# Redesigning a minibinder for a sigma-70 region 2 domain protein

The binder covers a largely helical surface of an RNA polymerase sigma-70 region 2 domain-containing protein from an unclassified Pseudoclavibacter, where hydrophobic patches lie among arginines. It has 70 residues and uses three helices and their flanking loops to make contact.

Target sequence: MHVELWPGARRRAMSTVVAERPRADGGSESGDERLDADLVLVGSGDRAALSRLYDALSPTMFALALRLLNREDRAQEATTHAWLTIWQCAPRLPQGRARQTILAATVRSVSKLAEVE

Starting binder: MKLSPEYREAVKALSDYFDGLLDGASSAARSEEDEDEAYALLDRLVDEADEYRRRPPGSFRALLREAQRQ

Computed backbone of the complex, before any changes:
Amino acid sequence: MHVELWPGARRRAMSTVVAERPRADGGSESGDERLDADLVLVGSGDRAALSRLYDALSPTMFALALRLLNREDRAQEATTHAWLTIWQCAPRLPQGRARQTILAATVRSVSKLAEVE
Amino acid sequence: MKLSPEYREAVKALSDYFDGLLDGASSAARSEEDEDEAYALLDRLVDEADEYRRRPPGSFRALLREAQRQ
């Protein structure tokens, strides 16, 4: 395992993340509040929080990617790419709206795969 | 592999939205209206994908192994 390939694991000091305050709270459930907390922890390098987010969101991310790409192997690649993006970028992401942020990252990963081919 | 034409605009909009979160753009670049539009697009795509829900083939350990290759 190349832990240094995940530089965010040591970036809990990214307390200078620009606080982007959501003006309208679209959170639908207490589960979404837990996801928001876990994304902050991921930004601090917490692998257990990443595992919890993975378990909660990967089925939806995979379904979304599969709908867009129509290939299971490419949908898995997009889902994996999205998680690596989240791990690397979490210290810079706004607090709140973690579900929407992670799903938007999934769509971005689909876009990147489509551009390459 | 190419996206179906009906998805190109939505995918670009959401990709641009996410990139905006990373750029440290001012709150003006992420206005409440822009956020509402992005979330509405996302909710629609997720609803259309609901029939595809299944556990992904990969496990969390597989994700960690892929991270080692980067």

All structures and outcomes here come from computation, not measurement. Target residues are labelled as such; the others belong to the binder.

## 1. L45F/E48Y/F60L

In helix 2, L45 grazes target L64, L68 and V107, and E48 grazes target R67. In helix 3, F60 rests on target L50, S51 and Y54. Once L45F/E48Y/F60L is made, the predicted interaction is severely undermined.

F45 packs against target L64 and L68, and Y48 hydrogen-bonds to target R67, but L60 loses target L50 and the binder shifts. The smaller residue 60 or the added bulk on helix 2 could be responsible.

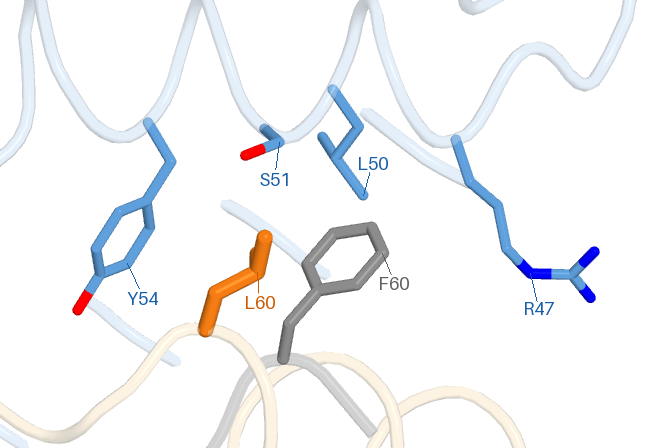
F60L beside target R47, L50, S51 and Y54, with the old side chain gray, the new one orange and target residues blue. Each close-up shows one of several predicted models, with close polar atoms joined by dashes; only those that persist from model to model count as bonds in the text.

## 2. F18Y/L21F/L42W

F18, in helix 1, fills a pocket that includes target T85, L93, A104 and A105. Nearby L21 touches target P94 and T101, while L42 in helix 2 touches target Q100 and L103. For predicted binding, F18Y/L21F/L42W is highly detrimental.

No reliable binding arrangement emerges. Enlarging all three side chains may overcrowd the site, though none can be singled out.

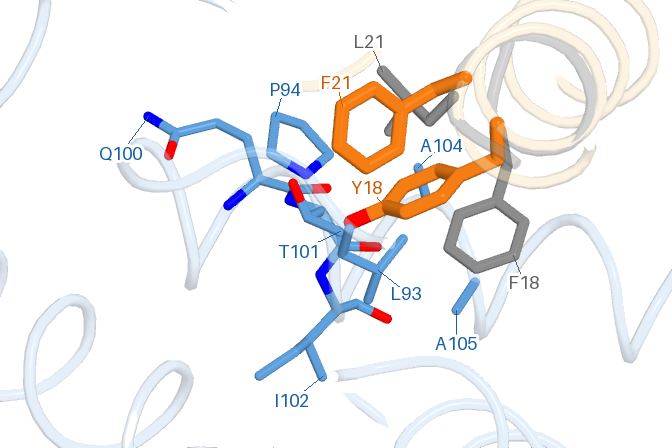
F18Y/L21F overlaid on the earlier pose, near target L93, P94, T101 and A104.

## 3. M1K/E48D/A67Q

N-terminal M1 contacts target L69, R74 and E117. E48 only brushes target R67, as A67 in helix 3 does target L84. Modelled binding under M1K/E48D/A67Q is preserved, and the running best stays.

K1 has no stable partner, D48 still brushes target R67, and Q67 meets target L5. The methionine's contacts appear dispensable, unless the new packing compensates.

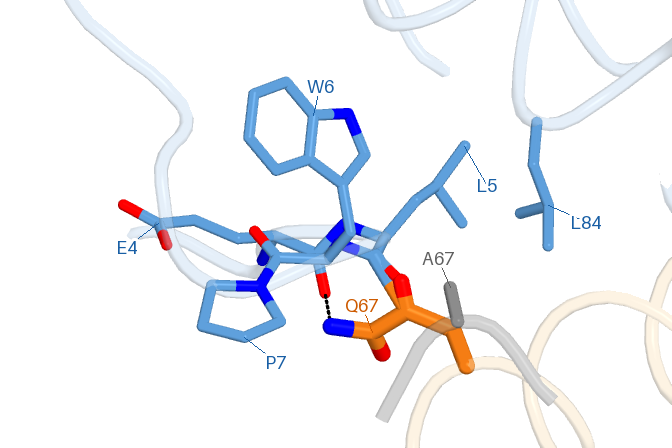
A67Q with target L5, W6 and L84.

## 4. D19N/L63T/A67E

D19 in helix 1 forms a salt bridge with target R108. L63 in helix 3 nestles among target Y54, T80, W83 and L84, the last of which A67 skims. With D19N/L63T/A67E, the computed interaction is undermined.

N19 hydrogen-bonds to target R108, but neither T63 nor E67 holds a contact, and the binder moves. Losing both a charge pair and hydrophobic packing is a plausible cause.

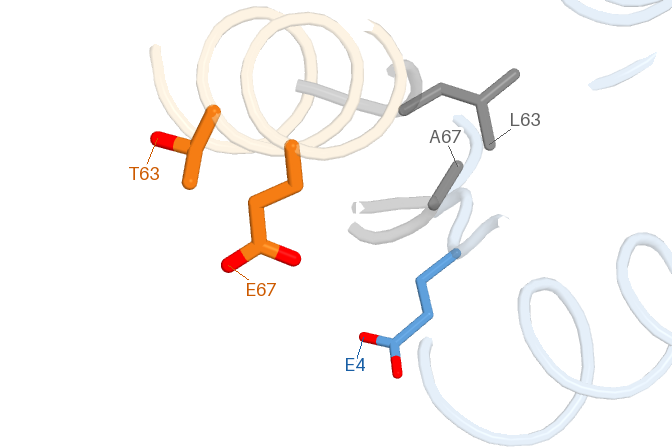
L63T/A67E near target E4, with the old binder overlaid on the new pose.

## 5. L42Y

L42 lies against target Q100 and L103. For binding, L42Y is predicted to be strongly detrimental.

Y42 contacts target L103 and V107 instead, and R54 loses target F62. This lone replacement suggests that a large ring with a polar tip fits poorly here.

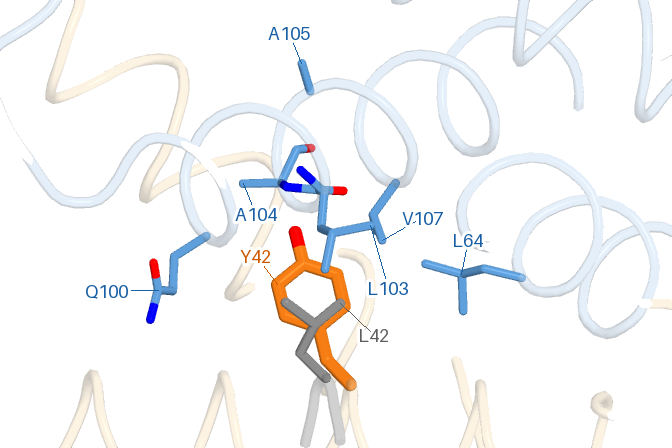
L42Y near target Q100, L103 and V107, with the old binder overlaid on the new pose.

## 6. F18L/L45Q/G58E

F18 occupies its pocket, L45 skims a hydrophobic patch, and the backbone of loop residue G58 hydrogen-bonds to target Y54 and Q76. Predicted binding under F18L/L45Q/G58E is greatly impaired.

The binder cannot be placed with confidence. Leucine may underfill the pocket, glutamine may suit the greasy patch poorly, or the loop may need glycine's flexibility.

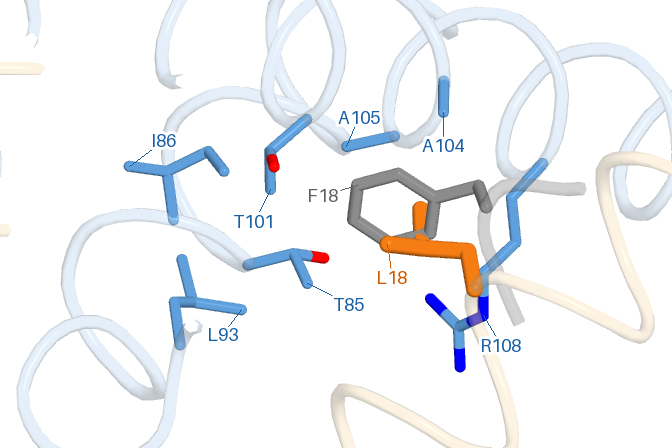
F18L among target T85, I86, L93, A104 and R108.

## 7. K2G

K2, in the N-terminal loop, just reaches target E117. Once K2G is made, the modelled interaction matches that of the running best, which is retained.

G2 grazes target A114, while M1 and L3 lose some packing. The terminus again seems to contribute little.

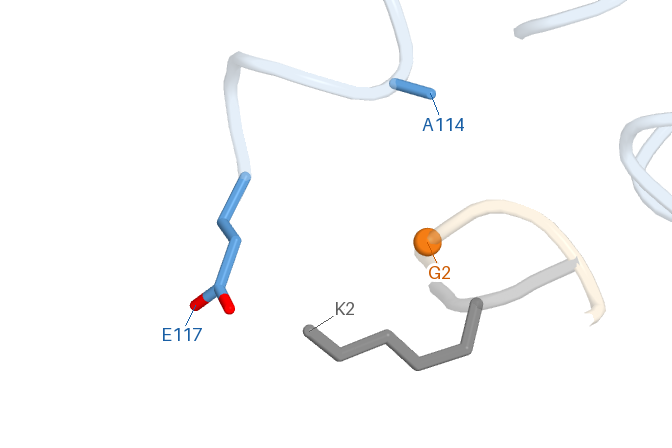
K2G beside target A114 and E117.

## 8. E35D

E35, in helix 2, has no persistent target contact. For predicted binding, E35D is beneficial, and this candidate becomes the running best.

D35 has no persistent contact either, so no direct interaction explains the gain. Elsewhere, Y7, L42 and L45 gain packing against target R67, A104 and L64, respectively, perhaps reflecting a subtly better fit.

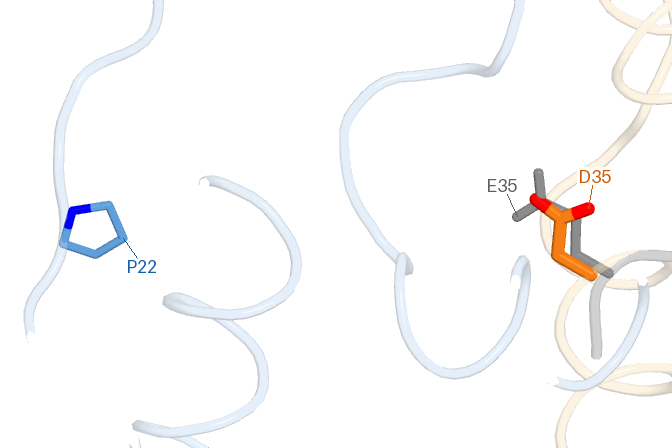
E35D with target P22.

## 9. M1S/L14V/Y39D

M1 now touches target L69, R71 and R74, and L14 in helix 1 touches target V107. Y39 in helix 2 lies against target R97 and Q100, hydrogen-bonding to the arginine. Computed binding under M1S/L14V/Y39D is improved, and all three replacements are carried forward.

S1 makes only glancing contacts, while V14 packs against target A104 and V107. D39 and D35 both form salt bridges with target R97, which also gains a hydrogen bond from Y17. Charge complementarity and valine's compact fit could both help, but this candidate cannot separate them.

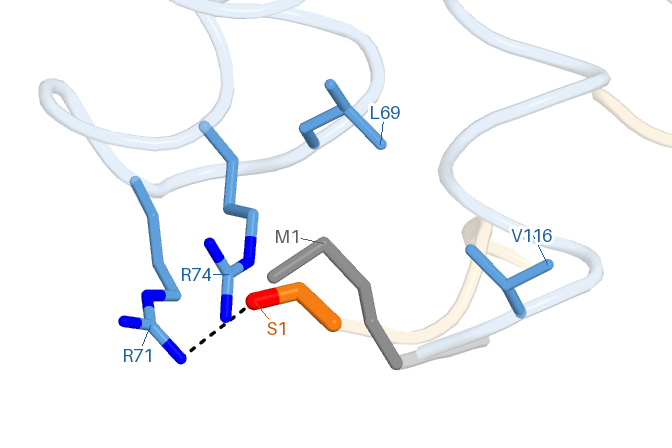
M1S near target L69, R71, R74 and V116.

## 10. D50E

D50, in helix 2, has no regular partner on the target. After D50E, the predicted interaction is preserved, leaving the running best unchanged.

E50 finds no partner either, so the extra length probably has little to act on.

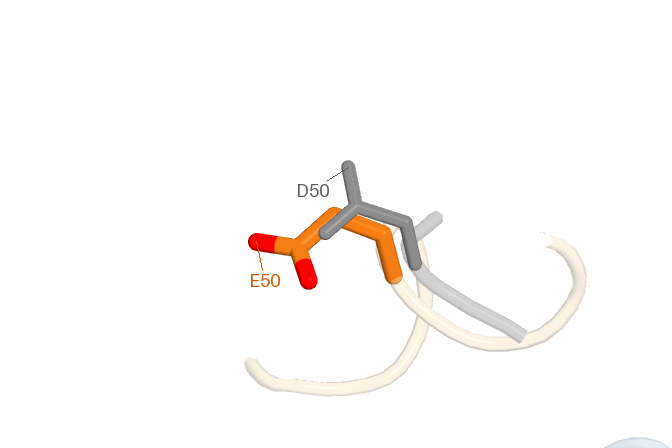
D50E, with no target residue close enough to draw.

## 11. S27Y

S27, in the loop after helix 1, makes no lasting target contact. For modelled binding, S27Y is neutral, and it is not kept.

Y27 reaches target P94. Rings often pack well against proline, but this contact may be too peripheral to matter.

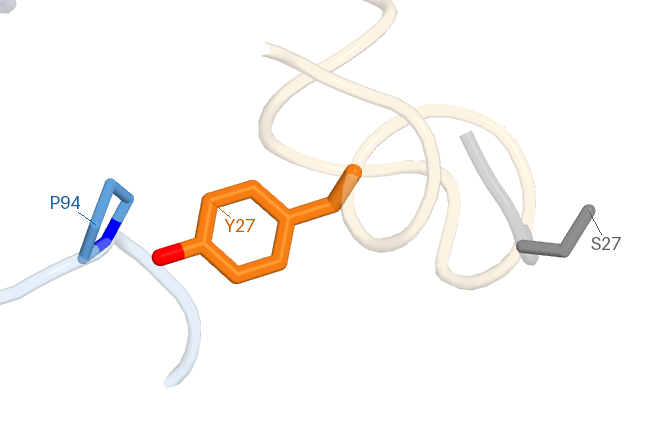
S27Y beside target P94, with the old binder overlaid on the new pose.

## 12. S4P

S4, just before helix 1, hydrogen-bonds to target N70. Binding under S4P is expected to be preserved, and the running best stands.

P4 only brushes target L68 and N70, while L3 gains target A114. The lost hydrogen bond is presumably minor or offset.

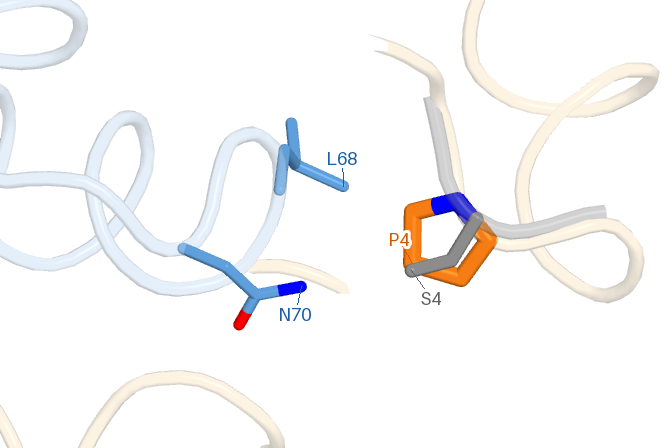
S4P beside target L68 and N70.

## 13. V14Y

V14 sits against target A104 and V107. Once V14Y is made, the predicted interaction is sharply undermined.

Y14 touches the same residues, but L42 loses target A104 and R55 loses target L66. Since both leucine and valine are accommodated, tyrosine probably crowds the closely packed helices.

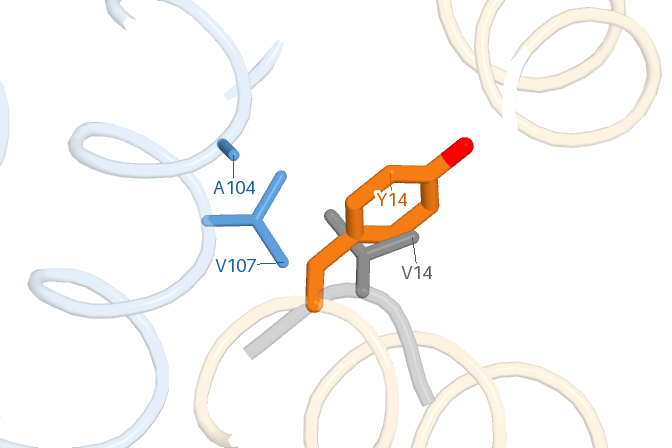
V14Y against target A104 and V107, with the old binder overlaid on the new pose.

## 14. S4P/L22S/L42T

S4 hydrogen-bonds to target N70, L22 in helix 1 covers target C89 and L93, and L42 meets target Q100, L103 and A104. For computed binding, S4P/L22S/L42T is neutral, and it is not adopted.

P4 grazes target L68. S22 keeps target C89 and adds a backbone hydrogen bond to target R92. T42 retains only target L103, but D39 and D43 pick up target Q100, possibly compensating for the lost packing.

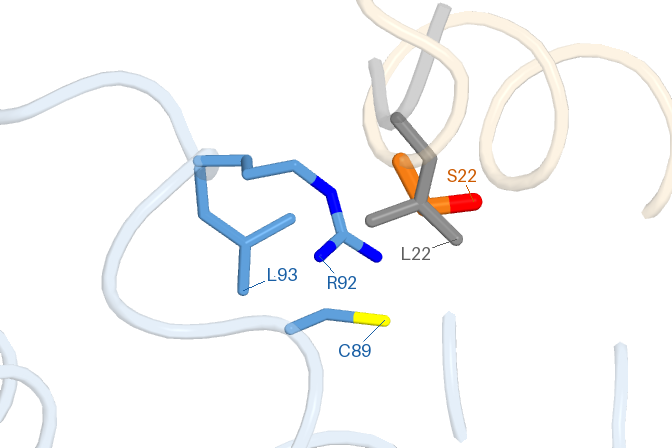
L22S with target C89, R92 and L93.

## 15. S1P/L22K/L42T

S1 lightly touches target L69, R74, A114 and E117, while L22 and L42 have the leucine contacts just described. Predicted binding under S1P/L22K/L42T is impaired.

P1 packs against target L69, R74 and E117, and T42 behaves as before. K22 makes the contacts serine did but also presses against target R108. Repulsion between these positive charges is the likeliest cause, although it is not tested alone.

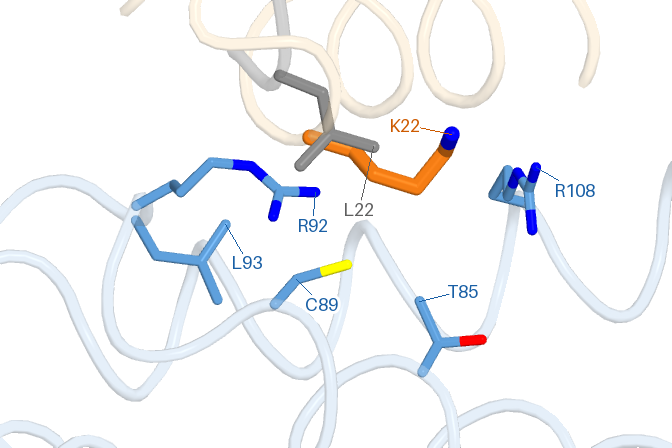
L22K near target C89, R92 and R108, with the old binder overlaid on the new pose.

## 16. L64V

L64, in helix 3, rests on target M14 and R47. With L64V, the modelled interaction is preserved, and the replacement is not kept.

V64 retains only target R47, suggesting that this position's contact with the methionine adds little.

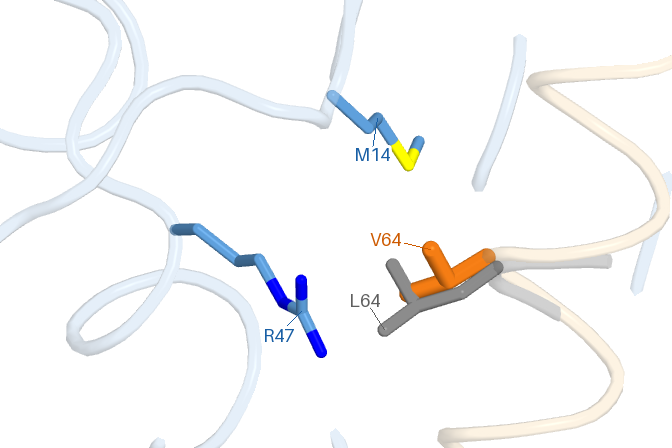
L64V beside target M14 and R47.

## What this target wants from a binder

The best design is candidate 9, carrying M1S/L14V/E35D/Y39D. Its interface is confidently modelled, and its predicted binding is far better than the starting binder's.

Final binder: SKLSPEYREAVKAVSDYFDGLLDGASSAARSEEDDDEADALLDRLVDEADEYRRRPPGSFRALLREAQRQ

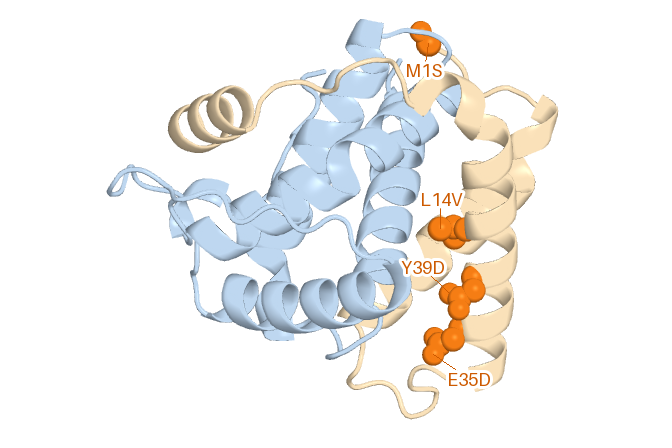
The final complex, with the target pale blue, the binder pale orange and the M1S/L14V/E35D/Y39D side chains as orange spheres.

The predictions favor compact side chains facing target L103, A104 and V107: valine at binder position 14 and leucine at 42, where threonine is tolerated in one combination. Tyrosine at either position is the clearest thing to avoid.

They also favor acids beside the target's arginines, with D35 and D39 at target R97 and D19 at target R108. A positive charge at binder position 22 looks unfavorable.

F18, F60 and L63 appear to be hydrophobic anchors, and G58 supplies backbone hydrogen bonds. The predictions favor keeping all four, although each is changed only alongside other replacements. Positions 1, 2, 4, 27, 50 and 64 look more forgiving, and an extra contact at the edge does not necessarily improve predicted binding.